User: What is the target?

Advisor: It is a bacterial C40 family peptidase, possibly one domain of a larger protein. The site combines loops, short strands and a helix.

User: Here is the target sequence: MGDLPAWAAEYVGLPFRPHGRGPDGYDCWGLVRRVLAERWGVDLPGYDGRYATVTDPRIAETIEAEARAWRRVDPAEARPGDVVVLRVLSLPLHTGVLVAPPAFLHVMEGVDSVIDRLDRAHWARRIVGVYRHAALA

And here is the starting nanobody: QVQLVESGGGLVQAGGTLKLSCAASGSTYRLVYMAWYRQAPGKQRELVASIFFSGSTDYADSVKGRFTISKDNAENTLYLRMNSLKPEDTAVYYCKASSARYGEAEIYWGQGTQVTVSS

Here is the predicted structure of the unmutated complex.
Amino acid sequence: MGDLPAWAAEYVGLPFRPHGRGPDGYDCWGLVRRVLAERWGVDLPGYDGRYATVTDPRIAETIEAEARAWRRVDPAEARPGDVVVLRVLSLPLHTGVLVAPPAFLHVMEGVDSVIDRLDRAHWARRIVGVYRHAALA
Amino acid sequence: QVQLVESGGGLVQAGGTLKLSCAASGSTYRLVYMAWYRQAPGKQRELVASIFFSGSTDYADSVKGRFTISKDNAENTLYLRMNSLKPEDTAVYYCKASSARYGEAEIYWGQGTQVTVSS
């Protein structure tokens, strides 16, 4: 388990809001956008209107369609700033950001943002993909 | 511990079809990612196709539309169906399997199986 960066704590306890893009609350993608913007200077698209509920089944399709912007990586080679896409029970897609693999930051409906672990069996078996933005070195 | 054993390689004429298999055994419950790589003489090993436990797949541009990766979870066997083979596909093909752990990540490689495509 790698060391958690001190900045990661700044993103814990943020409230969930459907379609939230801040500052009053975030959905899963909104939190990823904030972290990459603030920590890596990467301005990710909002993908607004691309999902029917609190998780967008088209975010993974959108990442794949932007293949020049994103590279899929082996989860065993994940690094801080990589985006993980996970399958959740009622909808196929949920997103988070690796802060110190296997630790990742995410927010879900009904729960303020937390740091969780990708190598727990619950999450490990639900990985749809791990993606690295082209601007990350 | 996980062991990976590839099979199904061989000599085939251009335009032909092969199906590679990779049997995984041992403590396979932690695996989240499997892939086929290939290495031609004098070149670096390159990703051909990958599949996550969830079923999500990815392909190198050079093989899109010709190759299909799949996995039989009951048999713990990874497959690569290769259609419309070209001499450029000649390489040793390796199976890779990985867990999600960082810092204690487990990456496993098979021994490889030779694919030779004659013109």

How do they meet?

Advisor: With both chains numbered sequentially, the binder's CDR2 lies against target R72 and R125 to G129. CDR1 touches target P75 and A124, while CDR3 reaches target D74, A76, E77 and D119. All structures and binding effects here are computed predictions, not measurements.

User: The first round swaps a CDR2 residue, S54Y. What happens?

Advisor: It ranks about the same and is not kept. Serine hydrogen-bonds with target R87 and the I127 backbone. Tyrosine instead packs against R87, R126 and I127 and bonds to the R125 backbone, apparently an even trade.

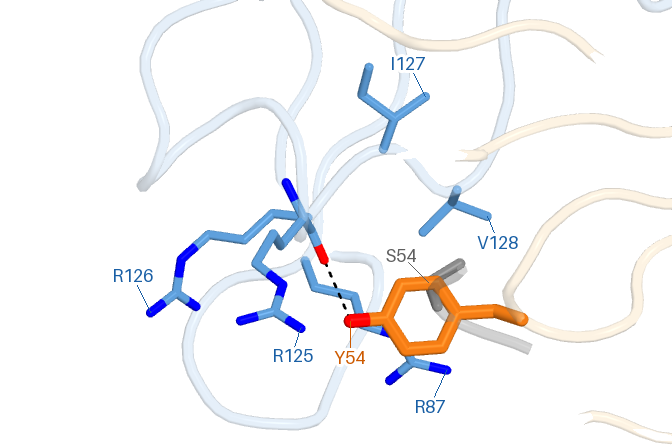
S54Y near target R87 and R125 to V128, with the old side chain gray, the new one orange and target residues blue. In every panel, a dashed line is a polar contact in that particular model; the discussion ignores those that don't recur across predictions.

User: What about K96H in CDR3?

Advisor: It ranks far lower. Lysine forms salt bridges with target D74 and E77, whereas the histidine variant cannot be placed reliably. Shorter and mostly uncharged, histidine is probably a poor partner for that acidic pair.

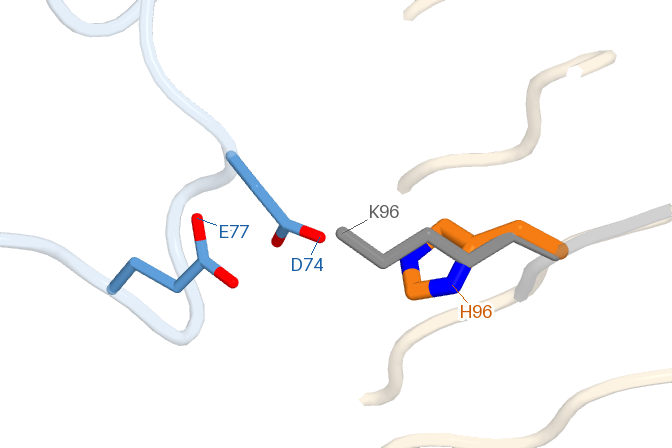
K96H laid onto the earlier pose, beside target D74 and E77.

User: And S99R, in the same loop?

Advisor: That is predicted to be damaging. Serine only grazes target P75 and A76, and with arginine the binding arrangement becomes uncertain. The contacts do not reveal why.

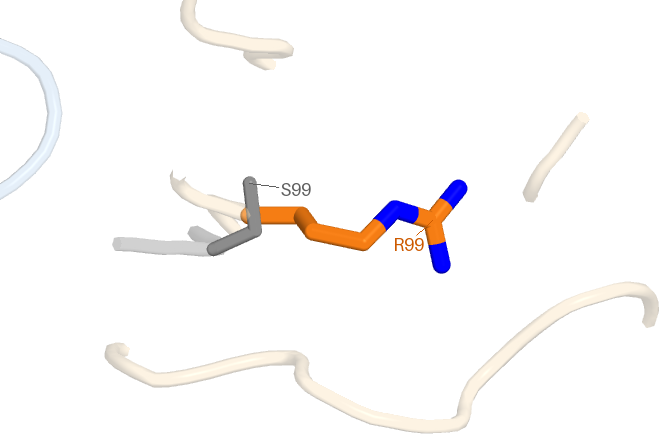
S99R, with no target residue close enough to draw.

User: How does F53S in CDR2 fare?

Advisor: It ranks far higher and becomes the best design so far. Phenylalanine just rests on target R125. Serine keeps that contact and hydrogen-bonds to the backbone of target A124 and I127. Binder S54 also gains a backbone-to-backbone bond with I127, though binder Y29 loses its bond to R125. A small hydroxyl side chain seems to let CDR2 fit closely against the target's main chain.

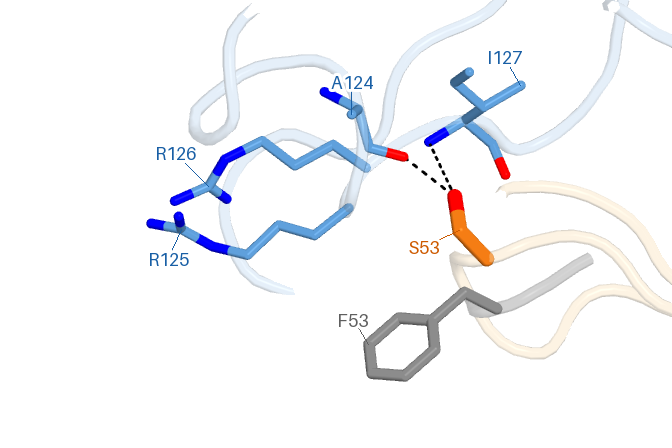
F53S beside target A124 to I127.

User: What do S54R in CDR2 and R101H in CDR3 do together?

Advisor: The pair is predicted to be severely damaging. Binder S54 bonds with target R87 and I127, while binder R101 only brushes P102 and D119. The variant has no dependable pose. Arginine at 54 might be repelled by the target's nearby arginines, but neither swap is isolated.

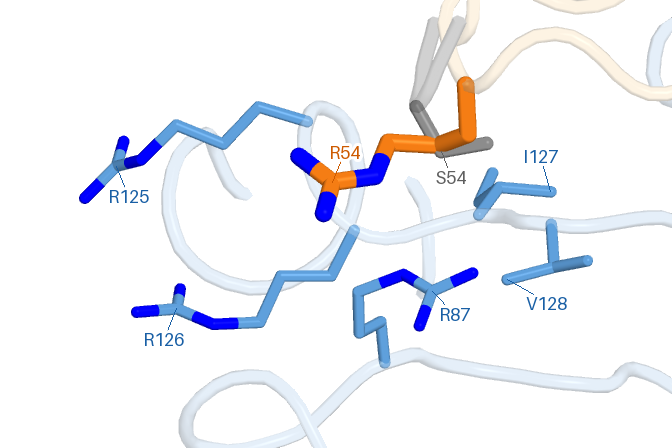
S54R near target R87 and R125 to V128.

User: And D58N in CDR2 with R101E?

Advisor: This design ranks lower. Asparagine keeps the packing on target R72 and adds a hydrogen bond, but binder S56 loses its own bond to R72. Glutamate at 101 finds no lasting contact. Removing a negative charge near R72 or adding one near target D119 could each be the cost.

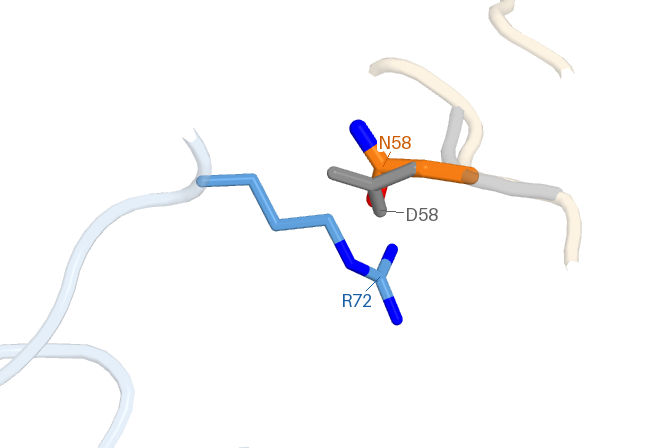
D58N beside target R72.

User: What comes of Y102V and A105M, both in CDR3?

Advisor: Together they are predicted to be advantageous, and both join F53S in the best design so far. Alanine at 105 has no stable contact, whereas methionine packs against target P75, A76, L118 and D119. Position 102 stays peripheral, trading a faint touch on target P102 for one on D119. Binder R30 and G103 gain hydrogen bonds with D119. Methionine plausibly fills a largely nonpolar patch, though this round cannot divide the credit.

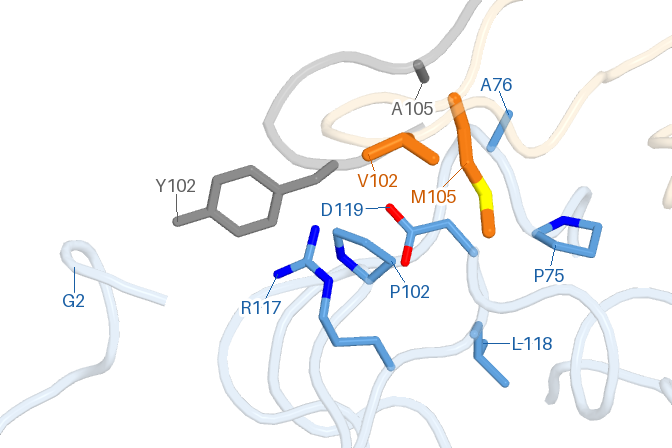
A105M and Y102V, with target residues including P75, A76, L118 and D119.

User: How about F52M in CDR2 with A100R in CDR3?

Advisor: They rank lower. Phenylalanine spans target R72, P75, I127, V128 and G129, and methionine loses I127 and V128. Arginine at 100 keeps alanine's contact with target D119 and adds A121, but binder R30 loses its D119 bond and binder V32 leaves P75 and A124. Losing the flat ring may matter, although either swap could contribute.

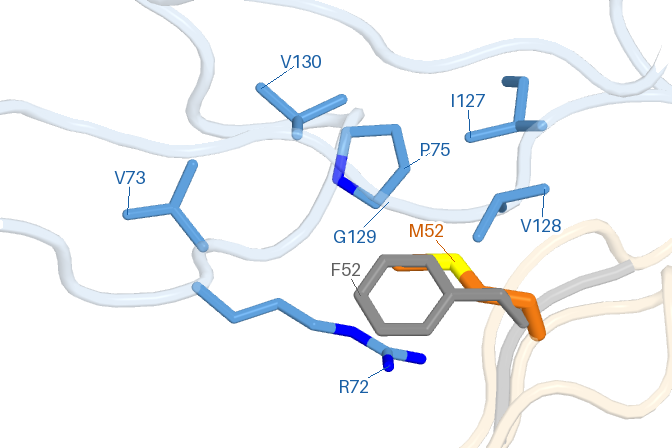
F52M near target R72, P75 and I127 to V130.

User: What does S53R do?

Advisor: The prediction is that it is highly damaging. Arginine still touches target R125 but lacks serine's bonds to the A124 and I127 backbone, and binder S54 loses its backbone pairing with I127. Like the original phenylalanine, it is probably too bulky, and it also brings positive charge beside R125.

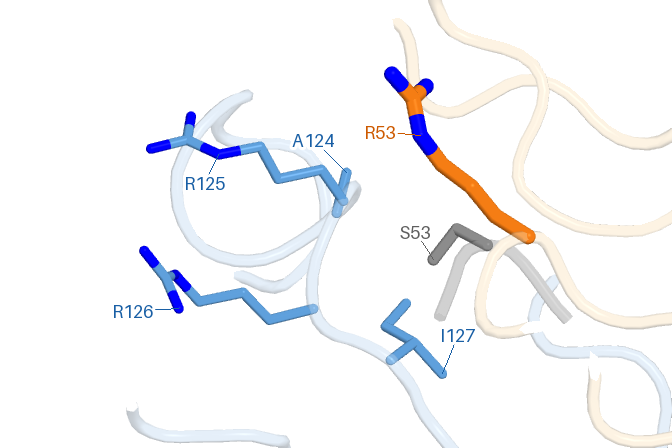
S53R beside target A124 to I127.

User: And M105H with I107M, in CDR3?

Advisor: That combination ranks far lower. Binder M105 covers the target patch around P75 and L118, and binder I107 rests on A76 and E77. After the swaps, no trustworthy pose emerges. Polar histidine may suit the patch poorly, but the effect of I107M cannot be separated.

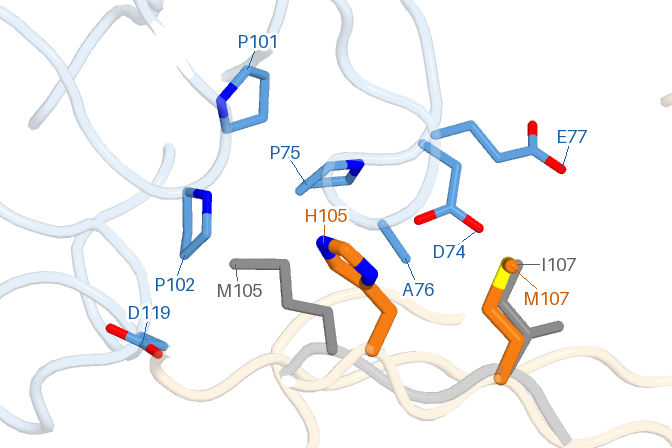
M105H and I107M laid onto the earlier pose, near target D74 to E77, P102 and D119.

User: How does S54V compare?

Advisor: It is predicted to be tolerated, without improvement, so serine stays. Valine gives up the side-chain bond to target I127, keeps the backbone pairing, and packs on R87, R126, I127 and V128. That packing seems to offset the lost bonding, which includes binder S56's link to R72.

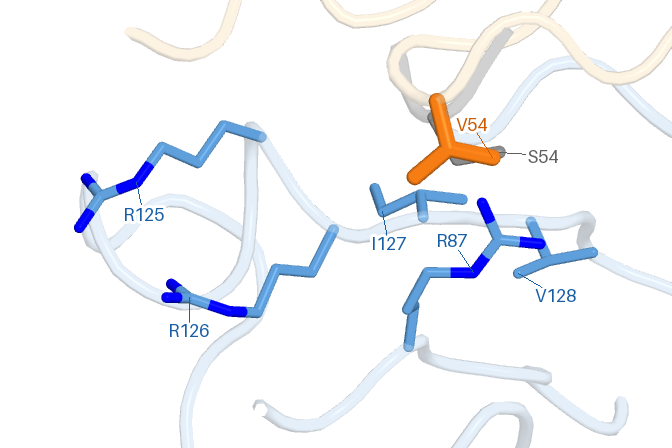
S54V near target R87 and R125 to V128.

User: What about F52W?

Advisor: It ranks far lower. Tryptophan touches everything phenylalanine does, plus target V130. However, binder S56 loses its bond to the V128 backbone, and binder M105 loses L118. The larger ring likely nudges its neighbors out of place, so an extra contact need not help.

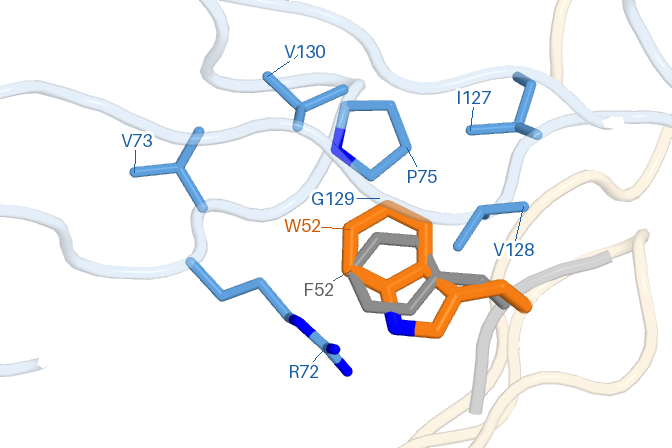
F52W near target R72, P75 and I127 to V130.

User: And V32L, in CDR1?

Advisor: The ranking is essentially unchanged, and valine stays. Both side chains pack against target P75, A124 and I127. Binder M105 trades P75 and L118 for P102, and binder S54 picks up R126. This nonpolar spot appears to accept either size.

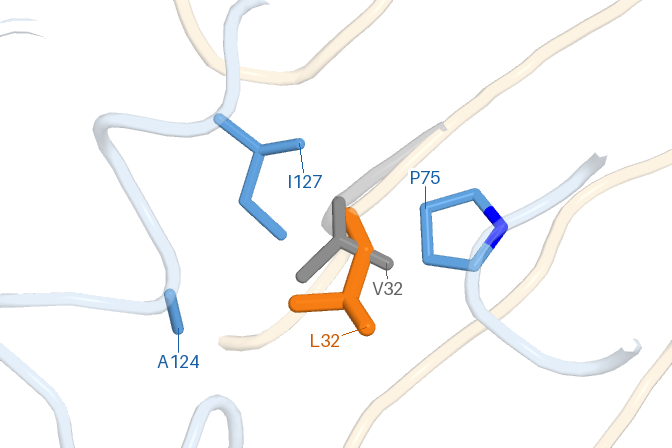
V32L beside target P75, A124 and I127.

User: What happens with S53D and T57D in CDR2?

Advisor: They are predicted to be very damaging. Aspartate at 53 loses serine's bonds to target A124 and I127 and only skims R125. At 57, threonine's backbone bond to target R72 gives way to a faint touch. Neither acid forms a salt bridge, despite the nearby arginines. Backbone carbonyls may reject a carboxylate that cannot donate hydrogen bonds, though the swaps are not tested separately.

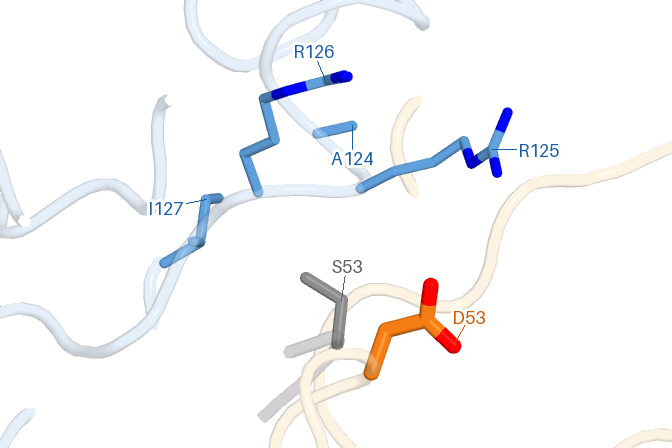
S53D beside target A124 to I127.

User: And M105G?

Advisor: It ranks far lower. Glycine retains none of methionine's packing, the pose shifts, and binder R30, A100 and G103 all lose contact with target D119. This suggests that methionine anchors CDR3, although glycine's flexibility may add to the loss.

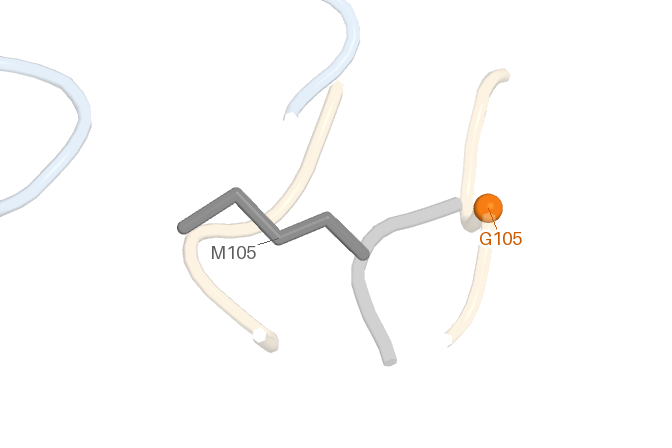
M105G with the old binder laid onto the new pose and no target residue close enough to draw.

User: What does S54A do?

Advisor: It ranks higher and is kept. Alanine drops serine's side-chain bond to target I127, preserves the backbone pairing, and packs on R126, I127 and V128. The hydroxyl appears dispensable, and a methyl may simply fit neatly. The contacts do not explain why alanine gains where valine and tyrosine break even.

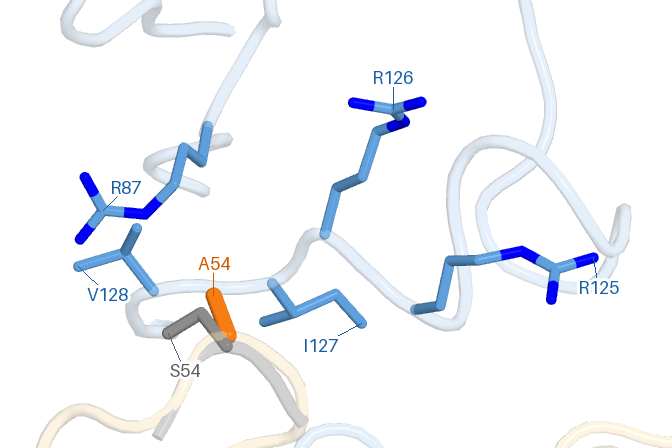
S54A near target R87 and R125 to V128.

User: Which design is best overall?

Advisor: The one carrying F53S, S54A, Y102V and A105M. It ranks far higher than the start, and its interface is predicted with confidence.

Its sequence is: QVQLVESGGGLVQAGGTLKLSCAASGSTYRLVYMAWYRQAPGKQRELVASIFSAGSTDYADSVKGRFTISKDNAENTLYLRMNSLKPEDTAVYYCKASSARVGEMEIYWGQGTQVTVSS

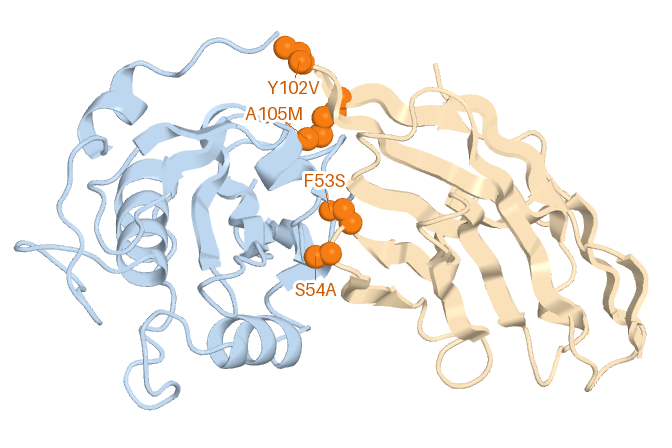
The final complex, with the target pale blue, the binder pale orange and side chains changed from the start as orange spheres.

User: So what does this target want from a binder?

Advisor: The predictions favor a CDR2 fitted closely against target A124 to G129. That means phenylalanine at binder position 52, a small hydrogen-bond donor such as serine at 53, and preferably alanine at 54, where larger uncharged residues are tolerated. In CDR3 they favor lysine at 96 for target D74 and E77, and a long nonpolar methionine at 105 for P75, A76 and L118. In CDR1, position 32 accepts valine or leucine.

They argue against tryptophan at 52, bulk at 53, histidine at 96, arginine at 99 and glycine at 105. Charged residues at 53, 54 and 57 also look risky, though much of that evidence comes from paired swaps.